User: The target is a HEPN AbiU2-like domain-containing protein from Gammaproteobacteria: MRVADKILTDIEDSLLKAEASYQLWWGIKHHGITEHYGALNDLDYVDFFHASIPIYLQSIFICLSKVFDRAGDLSGIRALKRELTNIGQESISDQISSILERNVDQIKSIKGIRDQSVGHRKTSKTVDDIYSENPITPDEIKALIDDLKSVVELASKAFERQSNVLSTQRYLNATINLMVALKKT

The starting nanobody is: QWQLVESGGGLVQAGGSLRLSCTASGRSIKYDEIGWYRQTAGNEREWVAFIDFFNVTNYADSVKGRFTISRDNAKNTVYLQMNSLKPEDTAVYYCARLEFKVIDDVPTPYWGQGTPVTVSS

Predicted structure:
């Protein structure tokens, strides 16, 4: 197994988890409130749904940040670009850089949120403070996930490898279907 | 600067159909949540339908089964297909881009100019 195959597989795993977490989070937060309020607030289930929202949100930022945090000695975009250079694919490495550049503010915000939600951060910061200092919107998260899938597709083509980042709504659909099934008279 | 422009309104007989368009310029709507609202004279804007980031749709009870919202990313346009129109559907129709925050459930709407619809009996 090539080093590049391991790097791409690790990025794909992070993206799969981020995508699943995003769809679970958005399905509960938005569609639960607008369409399935009774199920979300049923006394048998309310703690499950209300605890899940912040947990899935944190998982989104942890999983996305793994794609960018590596210093180039493990899996991540930096390591991927190094392997592209090793095989003479500088043009594809430059295309990846362009995709990252249009997302630079979002990437900075994701790293800032992860750092303040994981490390020994000052107790004086509220959740509102963290998100004011690191602005990002749900649509920007969705767009970043899609752009990172494009990075994997470009790199996989360069390594003559089948990518594993097909678009899906299965986690969103499953979340909605669960809430529909819990809806009782 | 970006903007939303509604079109496709007009006069139609009860039981008829119209298709409203909400076209964006200056930004892609691929990842936007777009809502349709309507307003009669002297009243607040009433929500009609939305389409979210995943193209999941939702409708007000008064229009469910008669109206269909859809998105065409190639044309940067969201449509509201209105069938089986009733005189009660007479209003100025607005589209809005709904901007959500990660920790706040109340979206910020960015409105279009509106397109009038009259349904005659």
């Amino acid at each position: 197994m090539r080093v590049a195959d391991k790097i791409l597989t690790d990025i794909e795993d992070s993206l799969l988890k981020a995508e699943a977490s995003y769809q679970l989070w958005w399905g509960i937060k938005h569609h639960g409130i607008t369409e399935h309020y009774g199920a979300l607030n049923d006394l048998d289930y309310v703690d499950f749904f209300h605890a899940s929202i912040p947990i899935y949100l944190q998982s989104i930022f942890i999983c996305l940040s793994k794609v960018f945090d590596r210093a180039g000695d493990l899996s991540g975009i930096r390591a991927l670009k190094r392997e592209l250079t090793n095989i003479g694919q500088e043009s594809i490495s430059d295309q990846i850089s362009s995709i990252l550049e249009r997302n630079v503010d979002q990437i900075k915000s994701i790293k800032g949120i992860r750092d303040q939600s994981v490390g020994h951060r000052k107790t004086s910061k509220t959740v509102d403070d963290i998100y004011s200092e690191n602005p990002i919107t749900p649509d920007e998260i969705k767009a970043l996930i899609d752009d990172l899938k494009s990075v994997v597709e470009l790199a996989s083509k360069a390594f003559e490898r089948q990518s594993n980042v097909l678009s899906t709504q299965r986690y969103l659909n499953a979340t909605i279907n669960l809430m529909v099934a819990l809806k009782k008279t | 600067q970006w903007q939303l422009v509604e079109s496709g309104g007009g006069l139609v007989q009860a039981g008829g159909s119209l298709r409203l368009s909400c076209t964006a310029s200056g930004r892609s709507i691929k990842y936007d949540e777009i809502g349709w609202y309507r307003q009669t004279a002297g009243n607040e804007r009433e929500w009609v339908a939305f389409i979210d980031f995943f193209n999941v749709t939702n409708y007000a009870d008064s229009v469910k089964g008669r109206f269909t919202i859809s998105r065409d990313n190639a044309k940067n346009t969201v449509y509201l297909q209105m069938n089986s129109l009733k005189p009660e559907d007479t209003a100025v129709y607005y589209c809005a881009r709904l901007e959500f925050k990660v920790i706040d459930d109340v979206p910020t709407p960015y409105w279009g100019q509106g397109t009038p619809v009259t349904v005659s009996s």

How does it sit on the target?

Reply: All structures and binding effects described here are predicted by computation, not measured. Numbering runs sequentially along each chain and follows no antibody scheme.

The nanobody covers a mostly helical surface. In CDR1, Tyr31 lies against the target helix carrying Lys142 and Asp146. Asp52, Phe53 and Phe54 of CDR2 gather around target Trp26, joined by Phe100 of CDR3. Further along CDR3, Val102 sits among target Trp25, Leu57, Tyr131 and residues 136 to 138, while Asp105 forms a salt bridge with target Lys29.

User: What does F100V do in the first round?

Reply: It brings a large predicted loss. Binder Phe100 rests against target Trp26, His30 and Pro138, and valine is probably too short to replace that ring. The variant cannot be placed reliably, so its own contacts are unknown.

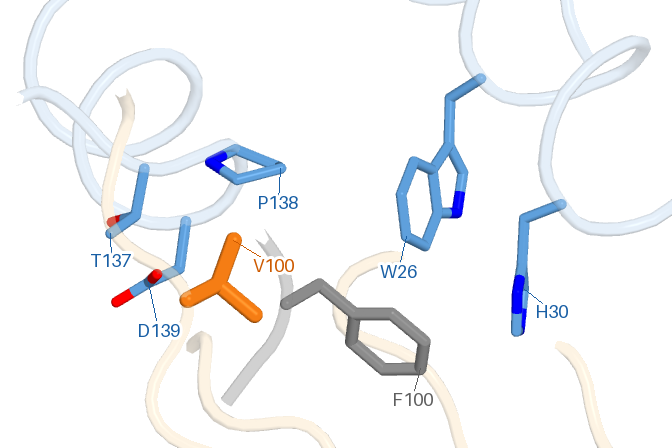
F100V overlaid on the earlier pose, with the old side chain gray, the new one orange and target residues, including Trp26, His30 and Pro138, blue. These views use one predicted model apiece and draw its polar contacts as dashes; a bond that most other predictions lack is treated as absent in the text.

User: What about Y31E?

Reply: Predicted affinity falls sharply. Binder Tyr31 touches target Lys142, Ala143 and Asp146 and hydrogen-bonds to that aspartate. The variant has no dependable pose, but glutamate would remove the ring and could bring a repelling negative charge near Asp146.

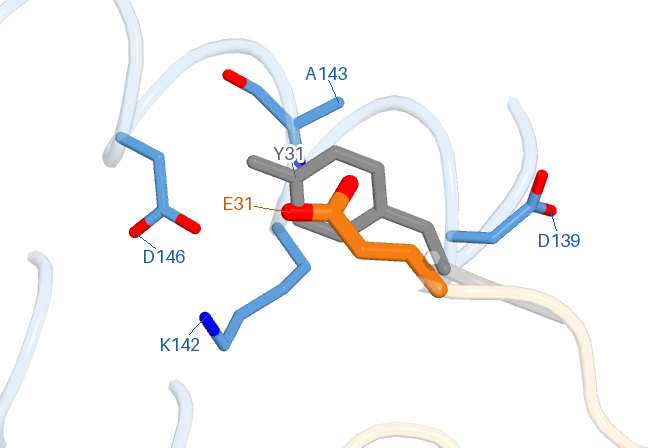
Y31E overlaid on the earlier pose, beside target Asp139, Lys142, Ala143 and Asp146.

User: And Y31H at the same position?

Reply: This change is predicted to be strongly deleterious, and the binding geometry becomes uncertain. Histidine is aromatic but shorter than tyrosine, so it may not reach target Asp146 while lying along the helix.

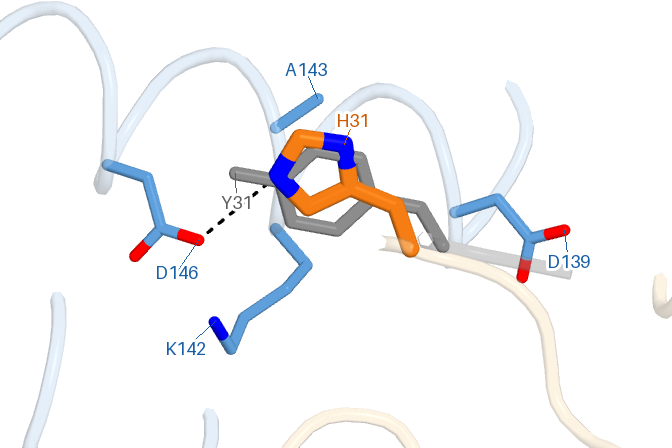
Y31H with target Asp139, Lys142, Ala143 and Asp146.

User: How does V102F fare in CDR3?

Reply: It is predicted to diminish binding greatly. Binder Val102 occupies the largely hydrophobic pocket lined by target Trp25, Leu57 and Tyr131. The starting design may have trouble seating a larger side chain there, though no trustworthy pose is available to show it.

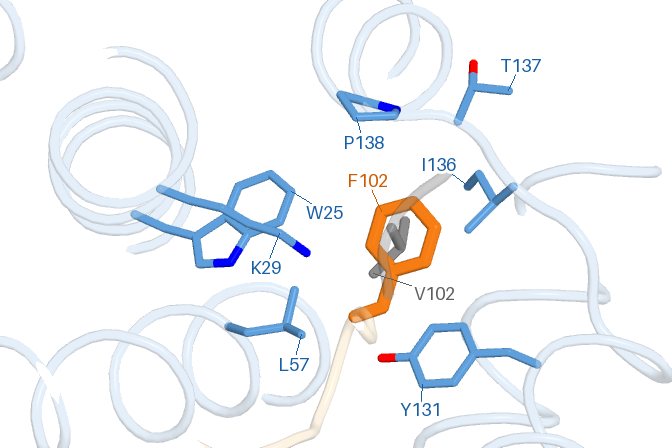
V102F among target Trp25, Leu57, Tyr131 and Pro138.

User: What happens with Y31N?

Reply: The result is a large predicted loss, with no settled placement. Asparagine can donate a hydrogen bond, but it probably lacks both tyrosine's reach toward target Asp146 and its broad surface against Lys142 and Ala143.

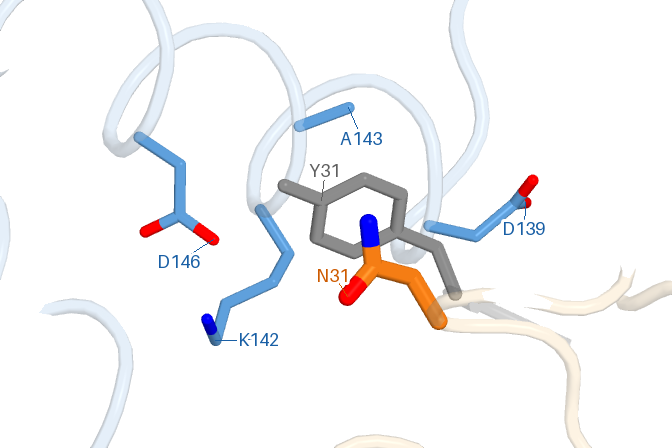
Y31N superimposed on the earlier pose, near target Lys142, Ala143 and Asp146.

User: And K101Y?

Reply: Predicted affinity drops steeply. Binder Lys101 only grazes target Lys29 and Pro138, and the tyrosine variant has no reliable pose, so contacts do not explain the result. An effect on the shape of CDR3 is possible.

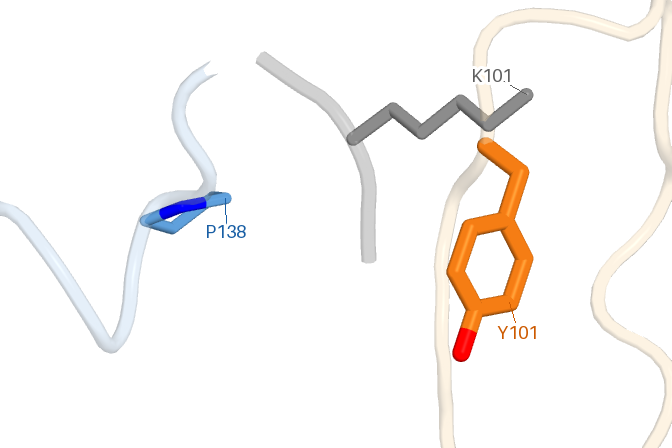
K101Y overlaid on the earlier pose, next to target Pro138.

User: What does Y31V give?

Reply: It gives another large predicted loss and an uncertain pose. Valine offers neither a ring to lay against the target helix nor a hydroxyl for Asp146. Taken with the other replacements, this suggests the site favors tyrosine's combination of length, flat surface and hydrogen bonding.

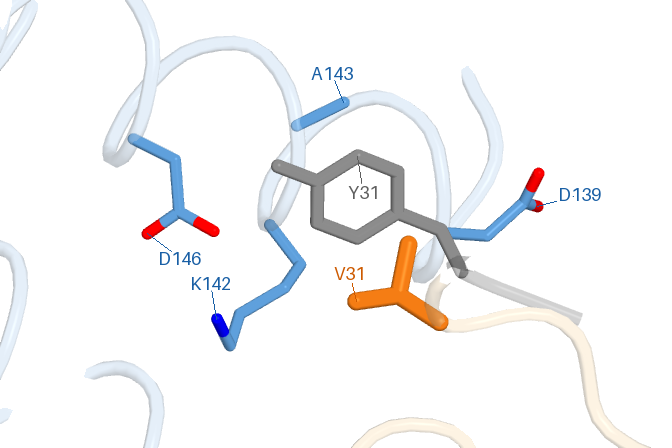
Y31V superimposed on the earlier pose, beside target Lys142, Ala143 and Asp146.

User: How about E99I?

Reply: It is predicted to be highly deleterious. Binder Glu99 makes only glancing contact with target Thr137, and the variant cannot be positioned with confidence, leaving the cause unclear. The starting design is still the current lead.

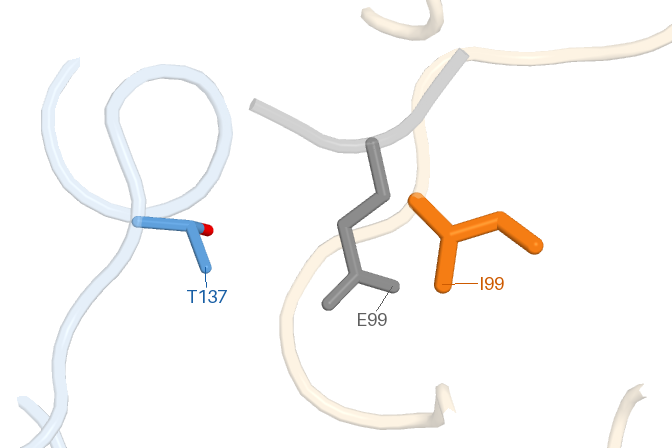
E99I overlaid on the earlier pose, near target Thr137.

User: What does F54Y do in CDR2?

Reply: It is predicted to boost binding and joins the current lead. Like phenylalanine, binder Tyr54 contacts target Tyr22, Gln23, Trp26, Lys142, Gln169 and Leu172, with a backbone hydrogen bond to Gln169. Elsewhere, binder Asp104 gains a backbone hydrogen bond to target Lys29. The hydroxyl may suit these partly polar surroundings, but the unchanged local contacts offer no clear explanation.

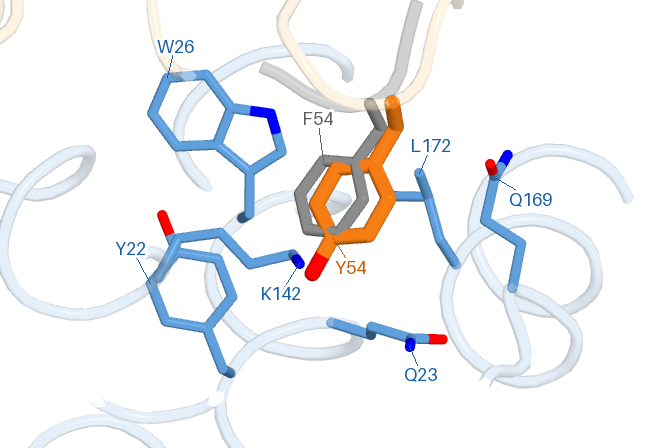
F54Y among target Tyr22, Gln23, Trp26, Lys142, Gln169 and Leu172.

User: And I103N on that design?

Reply: Predicted affinity rises, so this change is carried forward too. Binder Ile103 leans on target Val127 and Tyr131. Asparagine gives up Val127, keeps Tyr131 and adds a hydrogen bond to target Asp128. A polar amide plausibly makes a better neighbor for that carboxylate than a hydrocarbon does.

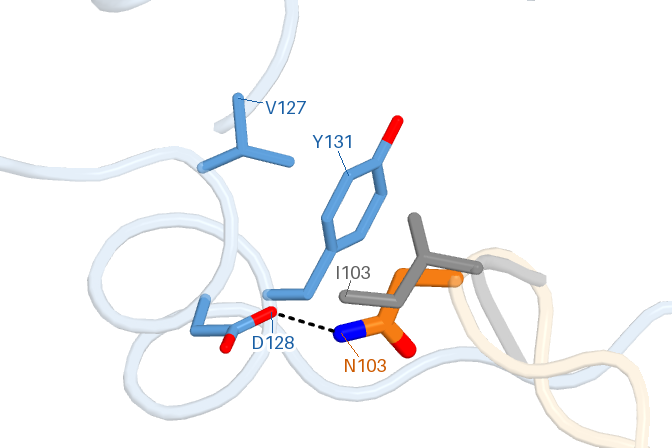
I103N with target Val127, Asp128 and Tyr131.

User: What comes of the double change D52V/F100S?

Reply: The pair produces a large predicted loss and no dependable pose. Valine cannot make binder Asp52's hydrogen bonds to target Trp26 and His31, and serine lacks the ring that Phe100 sets against target Trp26, His30 and Pro138. Either change, or both, could be responsible.

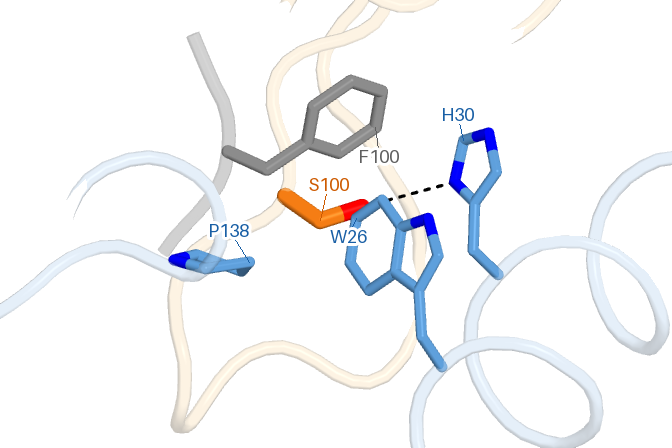
F100S with target Trp26, His30 and Pro138.

User: How does E33P compare with the current lead?

Reply: It is predicted to diminish binding. Binder Glu33 touches and hydrogen-bonds to target His30, whereas proline contacts Trp26 instead. Binder Phe50 also loses target Thr34, although binder Tyr31 picks up target Asp139 and binder Lys101 gains a backbone hydrogen bond to target Lys29. Proline's rigid backbone may be shifting the fit unfavorably.

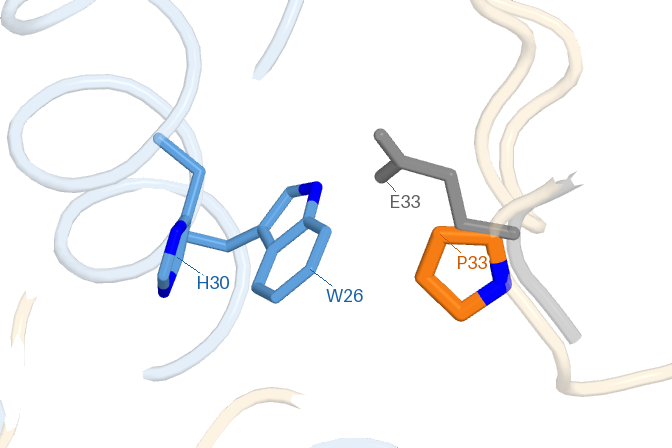
E33P beside target Trp26 and His30.

User: What about E33V/V102F?

Reply: Together they are predicted to be beneficial, and both enter the current lead. Binder Val33 trades target His30 for Trp26. Phe102 keeps the pocket contacts of Val102 and also reaches target Phe61 and Ile141, suggesting fuller hydrophobic packing. Binder Asn58 gains a hydrogen bond to target His31, while binder Asp104 loses its bond to target Lys29 and Asp105 its contact with target Ile33.

V102F alone gives a large predicted loss in the starting design, so context appears to matter. Val33, Tyr54 or Asn103 might help accommodate the ring, but no round separates their roles.

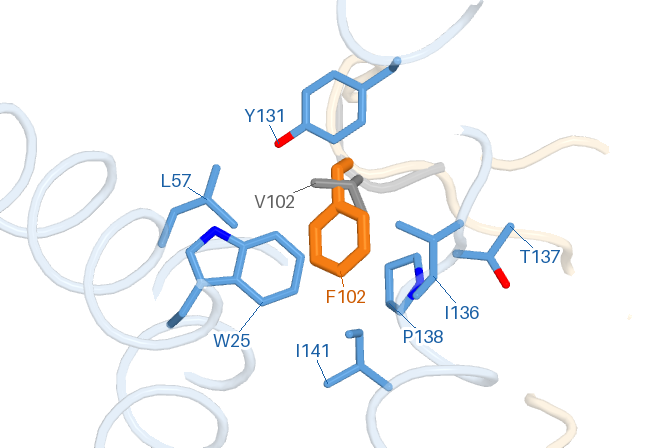
V102F among target Trp25, Leu57, Tyr131, Pro138 and Ile141.

User: What is the effect of Y31R/F50V?

Reply: Predicted affinity falls a long way. Binder Arg31 forms a salt bridge with target Asp146 and still touches Ala143, but loses tyrosine's packing against Lys142 and Asp146. Where binder Phe50 rests on target His31 and Thr34, valine merely brushes His30 and Glu35.

Binder Asn58 also loses its bond to target His31, while binder Asp52 and Val56 gain packing against target Trp26 and Leu172, respectively. The lost aromatic surfaces probably outweigh these additions, though the cost cannot be assigned to one change.

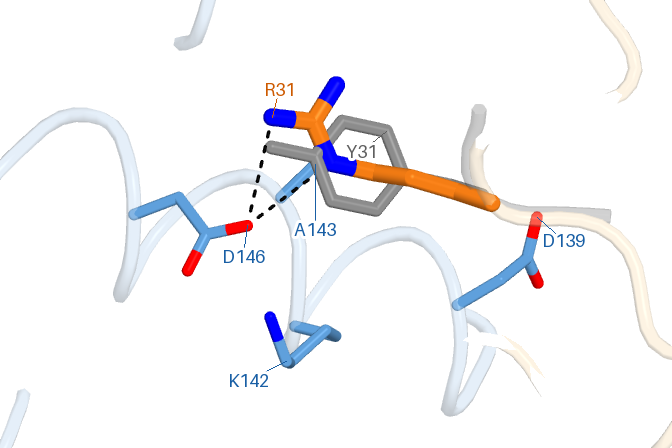
Y31R with target Asp139, Lys142, Ala143 and Asp146.

User: And N55G?

Reply: It is predicted to be neutral, and the current lead keeps Asn55. Neither asparagine nor glycine makes a consistent target contact here, which fits that outcome. Neighboring binder Val56 gains contact with target Leu172 without evident benefit.

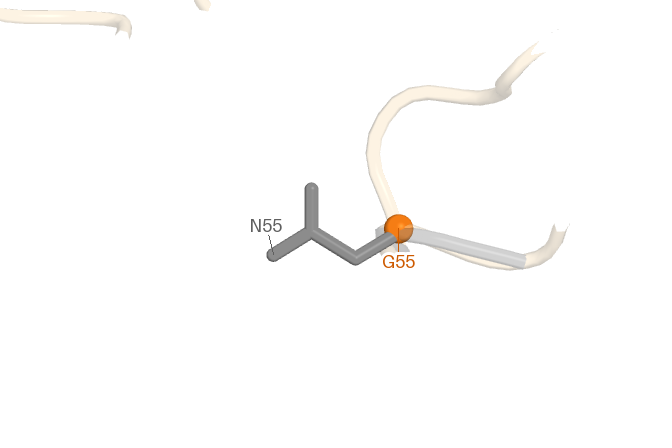
N55G on the binder, with no target residue close enough to be drawn.

User: How does F50V/D52L turn out?

Reply: This round gives a predicted loss, so the current lead stands. Binder Val50 keeps target Thr34 but loses His31, and Leu52 replaces aspartate's hydrogen bonds to target Trp26 and His31 with packing.

Nearby, binder Tyr54 loses its contact with target Trp26 and its backbone bond to Gln169, gaining a hydrogen bond to Glu19. Binder Phe53 swaps target Lys142 for Pro138, and binder Trp47 meets target Thr34. The pair seems to rearrange the CDR2 interface, with neither change isolated as the cause.

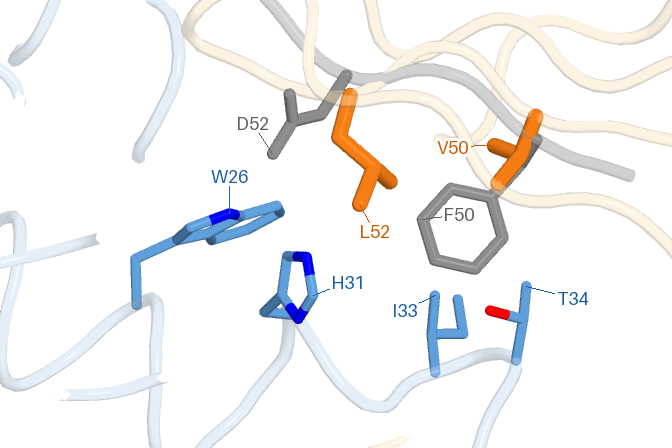
F50V/D52L near target Trp26, His31, Ile33 and Thr34.

User: Which design ranks highest overall?

Reply: The variant carrying E33V/F54Y/V102F/I103N does, with a large predicted gain over the start and a confidently modelled interface.

Its sequence is: QWQLVESGGGLVQAGGSLRLSCTASGRSIKYDVIGWYRQTAGNEREWVAFIDFYNVTNYADSVKGRFTISRDNAKNTVYLQMNSLKPEDTAVYYCARLEFKFNDDVPTPYWGQGTPVTVSS

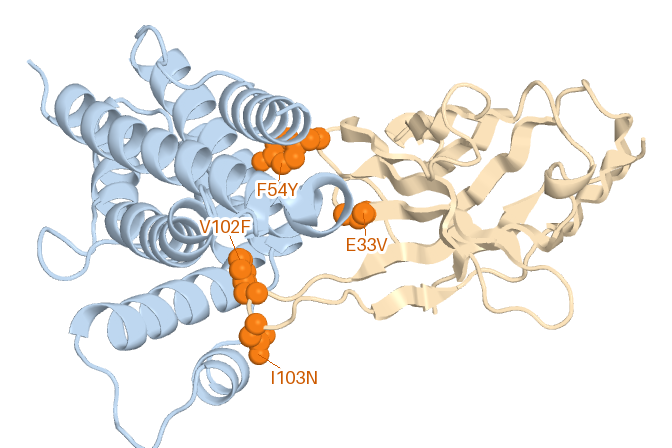
The whole final complex, with the target pale blue, the binder pale orange and the side chains that differ from the start as orange spheres.

User: What does this target want from a binder?

Reply: The predictions favor aromatic packing supported by well-placed hydrogen bonds. Binder position 31 prefers tyrosine against target Lys142, Ala143 and Asp146. Around target Trp26, the preferred binder residues are Tyr54 and Phe100, with Phe50 and a hydrogen-bonding Asp52 engaging target His31, though the evidence for those last two comes only from paired changes. Binder Phe53 and the Asp105 salt bridge also belong to the interface but are never varied.

In CDR3, the predictions favor a polar Asn103 beside target Asp128. They favor Phe102 in the target's Trp25 pocket when Val33, Tyr54 and Asn103 accompany it, but not on its own.

They argue against replacing Tyr31, shrinking Phe100, putting proline at 33 or combining aliphatic side chains at 50 and 52. Sparse contact is also no guarantee that a position is free to change: N55G is predicted to be neutral, yet E99I and K101Y each bring a large predicted loss.